# Varying a minibinder against a SnoaL-like domain-containing protein

Our target is a bacterial SnoaL-like domain-containing protein.

Target sequence: MKKVLVALFGLVAFYHAHVAADDFDYDAFVKAYYQAQVATQQPDATKEDLEHYLSFLTEDVGNQHFPNAPDDSREPDGKALMRKGMTHYLGGHTEYKAELMSYEVGYNAVVIKHKFSASGKRADGSEFSYAKTALDVLELEAGKVSVIRRYSK

Starting binder: MPFQLSDEESRQFLATLLRALERAGPFTPEEIERFENMAVRVMRENGTLSEEEVRAAFRARFGS

The predicted pose of the binder on its target:
């Protein structure tokens, strides 16, 4: 009984505590967000993993990858478009490694620096692998991510 | 092979951050200063804009 209540209250405590206090736990938020994102990229990623990640986002989330996809607009179907795209690629990696390098906080925005490497097979059976470093800029609204901007190299 | 934003990316980062603050506002001067200090740190580690350039942009947008 107590351990179930403590576990549920631990997750809900974020929801309840943030209404009453001025010290949003950015460290916990960033780690949970990033772990959820990485989980969607694993070879064994599931639709449940994807929905968990999407639960961090507003319904109208903007998603920009500068410079090739520069539009950061918040549209009513923003999360639905992300779900569609990410569903298409679920389980497409044979290996995915990720490292949270650091993050910076500016009250209701977070900048995450991270790196990742991926491998898999293309439709023609050829293998690929790559590694990148990225900055993800997250705008926050009521404890959810309202805009994502990624710069990767 | 250090990670580095281009000048175009650096300026776009700063412009979009400033626009986001205007949309989400109003913020107190203290809250704006926290965003400004974050932007300075991000540019120092990853971008091309100097501290003076970042602070000048914030002053132009939110200063008296």
């Amino acid at each position: 009984m107590k351990k179930v209540l403590v576990a549920l209250f631990g997750l809900v405590a974020f929801y309840h505590a943030h209404v009453a206090a001025d010290d949003f736990d950015y460290d916990a938020f960033v780690k949970a967000y990033y772990q959820a994102q990485v989980a969607t990229q694993q070879p064994d990623a599931t639709k449940e993993d994807l929905e968990h990640y999407l639960s961090f986002l507003t319904e109208d989330v903007g998603n920009q990858h500068f410079p090739n996809a520069p539009d950061d607009s918040r549209e009513p179907d923003g999360k639905a478009l992300m779900r569609k795209g990410m569903t298409h690629y679920l389980g497409g990696h044979t290996e995915y490694k990720a490292e949270l390098m650091s993050y910076e906080v500016g009250y209701n925005a977070v900048v995450i620096k991270h790196k990742f490497s991926a491998s898999g097979k293309r439709a023609d059976g050829s293998e690929f692998s790559y590694a990148k470093t990225a900055l993800d800029v997250l705008e926050l609204e009521a404890g959810k991510v309202s805009v994502i901007r990624r710069y990767s190299k | 092979m250090p990670f580095q934003l281009s000048d175009e990316e650096s300026r776009q980062f700063l412009a979009t951050l400033l626009r986001a603050l205007e949309r989400a506002g109003p913020f107190t001067p203290e809250e704006i200063e926290r965003f400004e200090n974050m932007a300075v740190r991000v540019m120092r580690e990853n971008g091309t804009l100097s501290e003076e350039e970042v602070r000048a942009a914030f002053r132009a947008r939110f200063g008296s």

Every structure and binding effect we discuss is predicted by computation rather than measured.

## 1. Q12N/V42F

We begin with the starting binder as our reference. Its Gln12, in helix 1, touches target Phe66 and hydrogen-bonds to Gln64 and Tyr151; its Val42, in helix 2, meets target Glu104 and Val111. When it comes to Q12N/V42F, predicted binding gets much worse. The shorter Asn12 loses Gln64, while Phe42 keeps valine's partners but may crowd them. Either could be responsible.

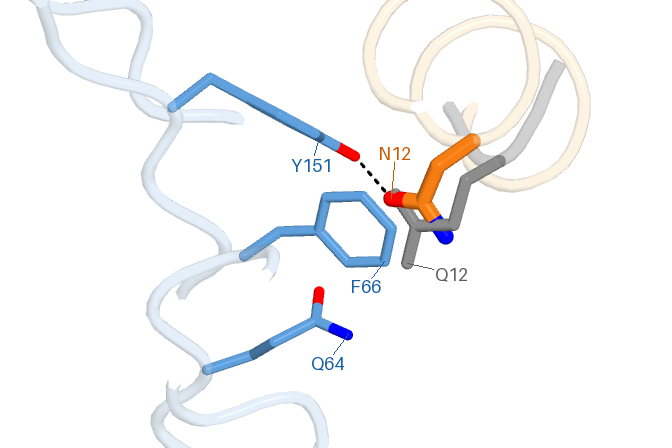
Q12N beside target Gln64, Phe66 and Tyr151, with the old side chain gray, the new one orange and target residues blue. Dashes in these pictures mark polar contacts in a single prediction; some don't hold up in repeat predictions, and the text doesn't count them.

## 2. Q12E/F35L

Now we replace Gln12 along with binder Phe35, which lies against target Gly106 through Ala109. Predicted engagement improves, and this variant becomes the reference. Glu12 keeps target Phe66 and Tyr151 but loses the Gln64 bond, and Leu35 touches only Gly106 and Tyr107. Less bulk may suit that target loop, though we cannot separate the replacements.

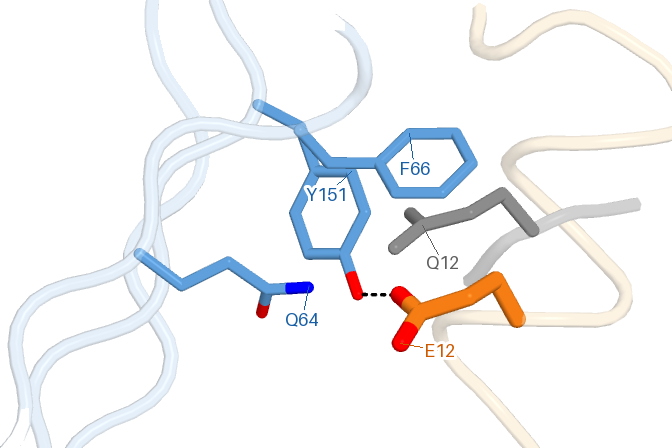
Q12E beside target Gln64, Phe66 and Tyr151.

## 3. F13M/N46E

Binder Phe13 sits among target Val111, Leu135, Val137 and Tyr151, while binder Asn46 hydrogen-bonds to Lys113 and touches Leu135. Here F13M/N46E sharply lowers predicted binding. The binder shifts, with Met13 meeting target Phe66 and Tyr151, and Glu46 only grazing Thr133. Losing the aromatic anchor, the hydrogen bond or both may unseat it.

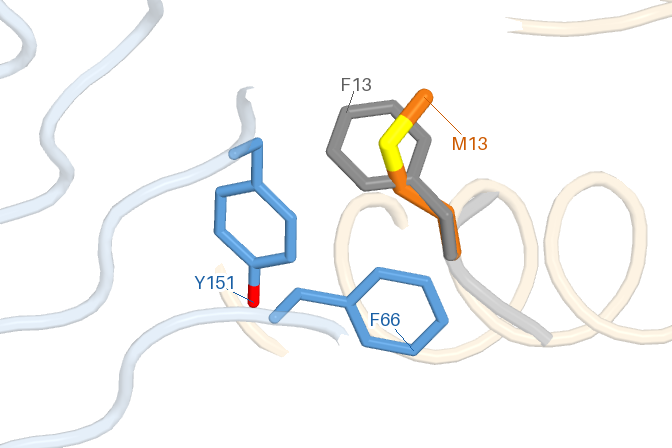
F13M near target Phe66 and Tyr151, with the old binder laid onto the new pose.

## 4. E9K/E12G

Both binder glutamates rest against target Phe66 and Tyr151; Glu9 also forms a salt bridge with Lys153, and Glu12 a hydrogen bond with Tyr151. E9K/E12G is likely a setback. Lys9 turns to target Pro67 and the Ser152 backbone, while Gly12 bonds to Tyr151 through its backbone. These contacts probably cannot repay the lost charge pairing and packing.

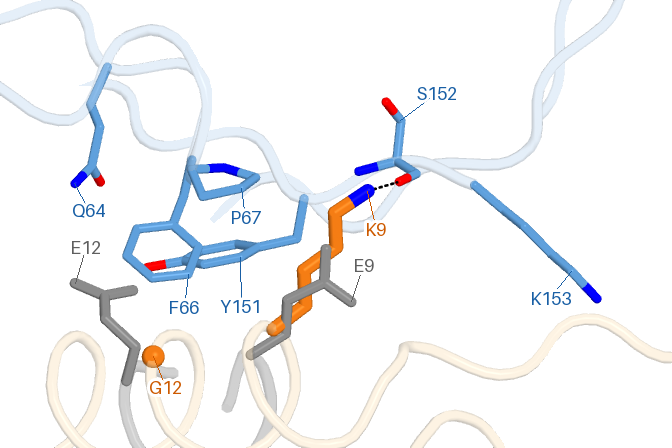
E9K/E12G among target Gln64, Phe66, Pro67, Tyr151, Ser152 and Lys153.

## 5. L17P

Leu17, in the binder's first helix, only brushes target Ala109. Proline leaves the modelled binder about as sticky as before, and we keep the reference. Pro17 makes no lasting target contact. You might expect proline to disturb a helix, but no clear penalty appears, perhaps because this position contributes so little contact.

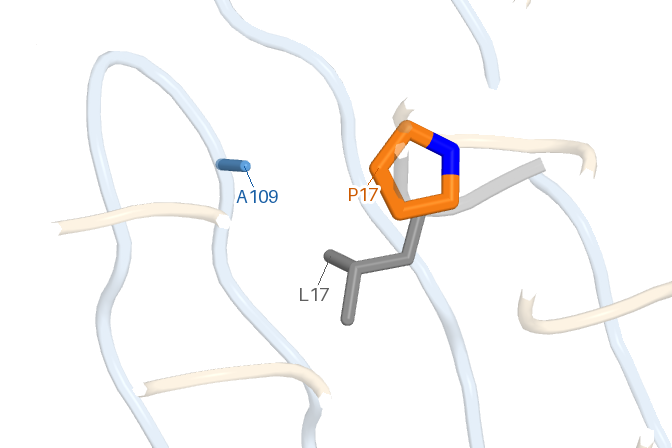
L17P near target Ala109.

## 6. L5Q

Leu5, in the binder's opening loop, nestles against target Leu135 and Tyr151. L5Q is likely a major setback. The variant cannot be placed reliably on the target, so we have no new contacts to read. A polar amide plausibly suits this greasy patch poorly.

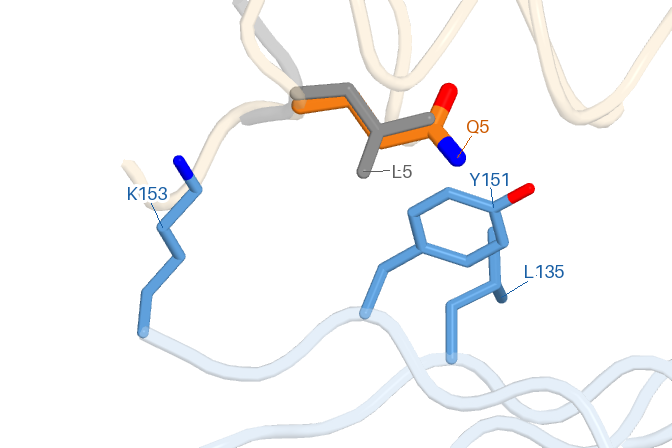
L5Q laid onto the earlier pose, beside target Leu135, Tyr151 and Lys153.

## 7. Q4T/E12A

Binder Gln4 skims target Lys153, whereas Glu12 engages Phe66 and Tyr151. With Q4T/E12A, predicted binding gets much worse. Thr4 stays peripheral, and Ala12 retains only target Phe66. The lost hydrogen bond and packing with Tyr151 are the natural suspects, although Thr4 may contribute.

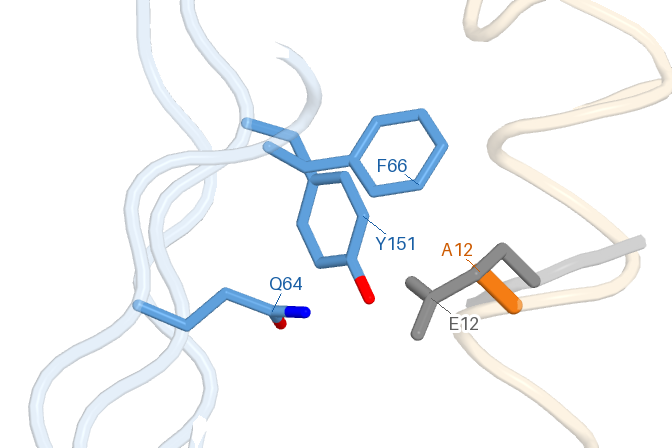
E12A beside target Gln64, Phe66 and Tyr151.

## 8. E9H

Let's take binder Glu9 alone, with its ring contacts and its salt bridge to target Lys153. Under E9H, computed engagement falls far below the reference. His9 still meets target Phe66 and Tyr151, but the bridge is gone, suggesting that the negative charge matters here.

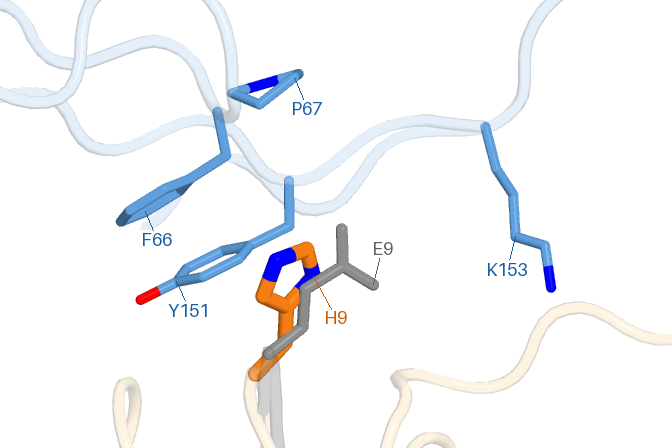
E9H among target Phe66, Pro67, Tyr151 and Lys153.

## 9. Q4R/L5M

Back in the opening loop, binder Gln4 hardly reaches target Lys153, and Leu5 spans Leu135 and Tyr151. Here Q4R/L5M greatly lowers predicted binding. Met5 keeps target Leu135, but both it and binder Glu9 lose Tyr151. Leucine's branched shape may matter, or Arg4 may be unwelcome near the positive Lys153.

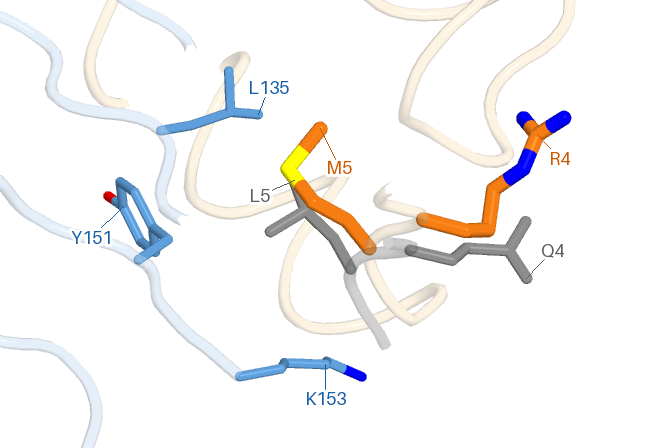
Q4R/L5M beside target Leu135, Tyr151 and Lys153.

## 10. R19I/G25L

Binder Arg19 forms a salt bridge with target Asp72, close to the like-charged Arg149; binder Gly25 sits in a loop without steady target contact. R19I/G25L is predicted to give a worse binder. Neither new residue holds on to the target. The cost could be the missing bridge or the loss of glycine's flexibility.

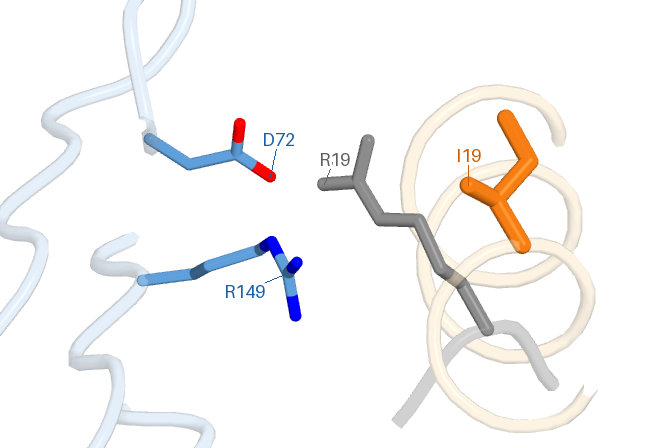
R19I near target Asp72 and Arg149.

## 11. V42Y

We return to binder Val42, against target Glu104 and Val111. Tyrosine renders the modelled binder far less sticky. No dependable bound arrangement emerges. Together with the earlier phenylalanine variant, this suggests there is too little room for an aromatic ring.

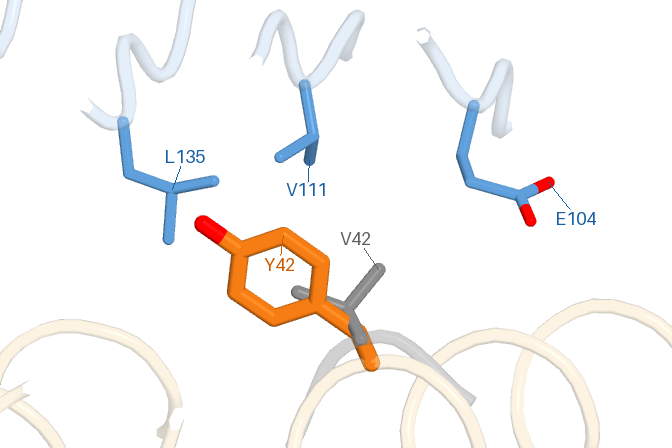
V42Y laid onto the earlier pose, beside target Glu104, Val111 and Leu135.

## 12. E9Y/F13W

Recall that binder Glu9 pairs with target Lys153, and Phe13 covers the hydrophobic patch around Val111. E9Y/F13W is likely a large step backward. Tyr9 makes only glancing contacts, without the salt bridge. Trp13 keeps target Leu135, Val137 and Tyr151 but loses Val111, so both charge and fit may suffer.

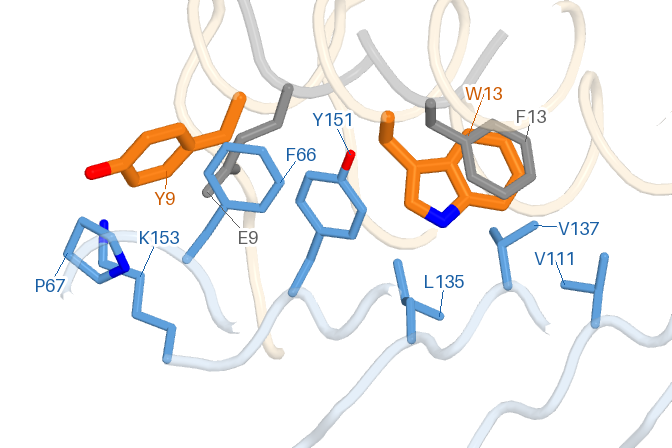
E9Y/F13W among target Phe66, Pro67, Val111, Leu135, Val137, Tyr151 and Lys153.

## 13. L35S

Leu35, in the binder's second helix, leans on target Gly106 and Tyr107. When it comes to L35S, predicted binding gets better, and we have a new reference. Ser35 hydrogen-bonds to the backbone of target Tyr107. This loop apparently prefers a small polar partner to a hydrophobic cover.

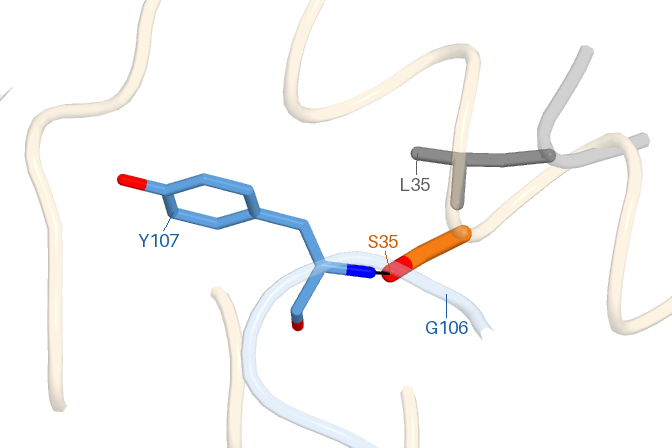
L35S beside target Gly106 and Tyr107.

## 14. F3A/R41K

Binder Phe3 spreads across target Lys113, Thr133, Ala134, Leu135 and Lys153. Binder Arg41 pairs with target Glu104 and bonds to the Val105 backbone. With F3A/R41K, predicted engagement is reduced. Ala3 offers only a backbone bond to Lys153, and Lys41 keeps the salt bridge but loses Val105. Binder Gln4 picks up target Thr133 and Leu135, perhaps cushioning the ring's loss.

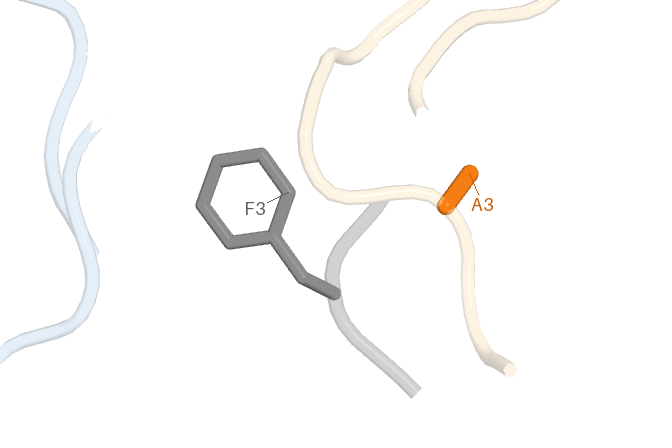
F3A, with the old binder laid onto the new pose and no target residue close enough to draw.

## 15. R34Q

Binder Arg34, in helix 2, forms a salt bridge with target Asp22 and touches Tyr107. Here R34Q keeps predicted binding about steady, so the reference retains arginine. Gln34 gives up the bridge and lies against target Gly106 and Tyr107, possibly an even trade.

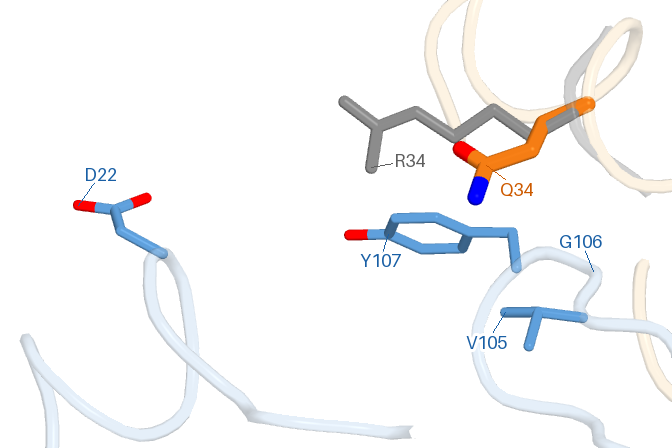
R34Q among target Asp22, Val105, Gly106 and Tyr107.

## 16. M38S

A helical turn along, binder Met38 reaches across target Glu104, Val105, Gly106, Ala109 and Val111. M38S is predicted to give a weaker binder. Ser38 hydrogen-bonds to the Val105 backbone, which apparently cannot make up for methionine's broad contact with these strands.

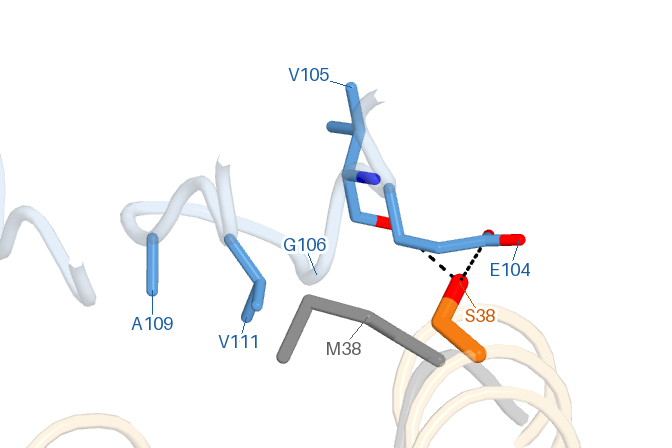
M38S among target Glu104, Val105, Gly106, Ala109 and Val111.

## 17. E31Q/R34Q

Binder Glu31 touches and hydrogen-bonds to target Tyr107, while Arg34 engages Tyr107 and Asp22. E31Q/R34Q renders the modelled binder stickier, and becomes the reference. Gln31 preserves its contacts, and Gln34 loses Asp22 but now bonds to the target's Gly106 backbone. Since R34Q alone looks neutral, the gain seems to need E31Q, either by itself or through the pairing.

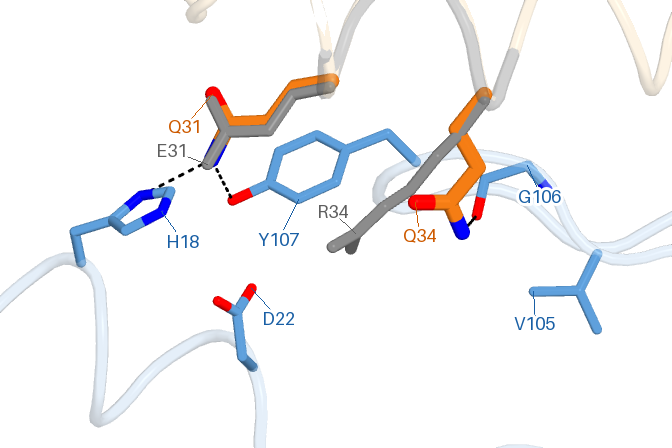
E31Q/R34Q among target His18, Asp22, Val105, Gly106 and Tyr107.

## What this target wants

Our best design carries Q12E/E31Q/R34Q/F35S. It is predicted to bind far better than the start, with a confidently modelled interface.

Final binder: MPFQLSDEESREFLATLLRALERAGPFTPEQIEQSENMAVRVMRENGTLSEEEVRAAFRARFGS

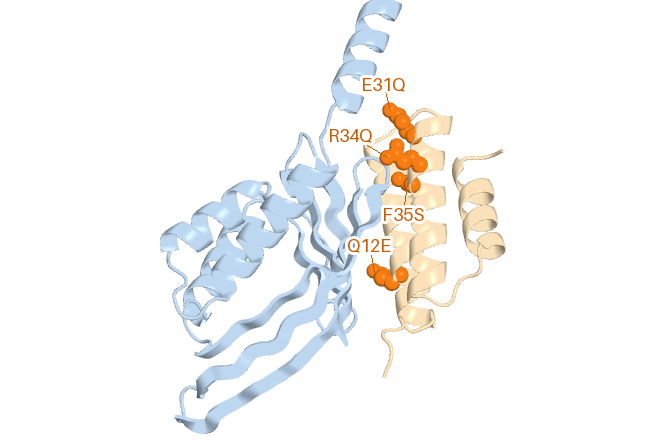
The final complex, with the target pale blue, the binder pale orange and side chains that differ from the start as orange spheres.

So what do we take away? The predictions favor hydrophobic side chains over the target's strands: binder Phe3, Leu5, Phe13, Met38 and a compact Val42. The evidence for Phe3 and Phe13 comes only from paired replacements.

Around that core, they favor an acid at binder position 9 facing target Lys153, and a long polar side chain at 12 reaching Phe66 and Tyr151. Binder Arg19, Arg41 and Asn46 seem worth keeping opposite target Asp72, Glu104 and Lys113, though none is tested alone. Beside target Gly106 and Tyr107, the preference is for neutral hydrogen-bonding residues: serine at binder position 35, and glutamines together at 31 and 34.

In the binder, the predictions argue against aromatic bulk at 42, a polar residue at 5, shrinking Met38 to serine, and giving up the negative charge at 9.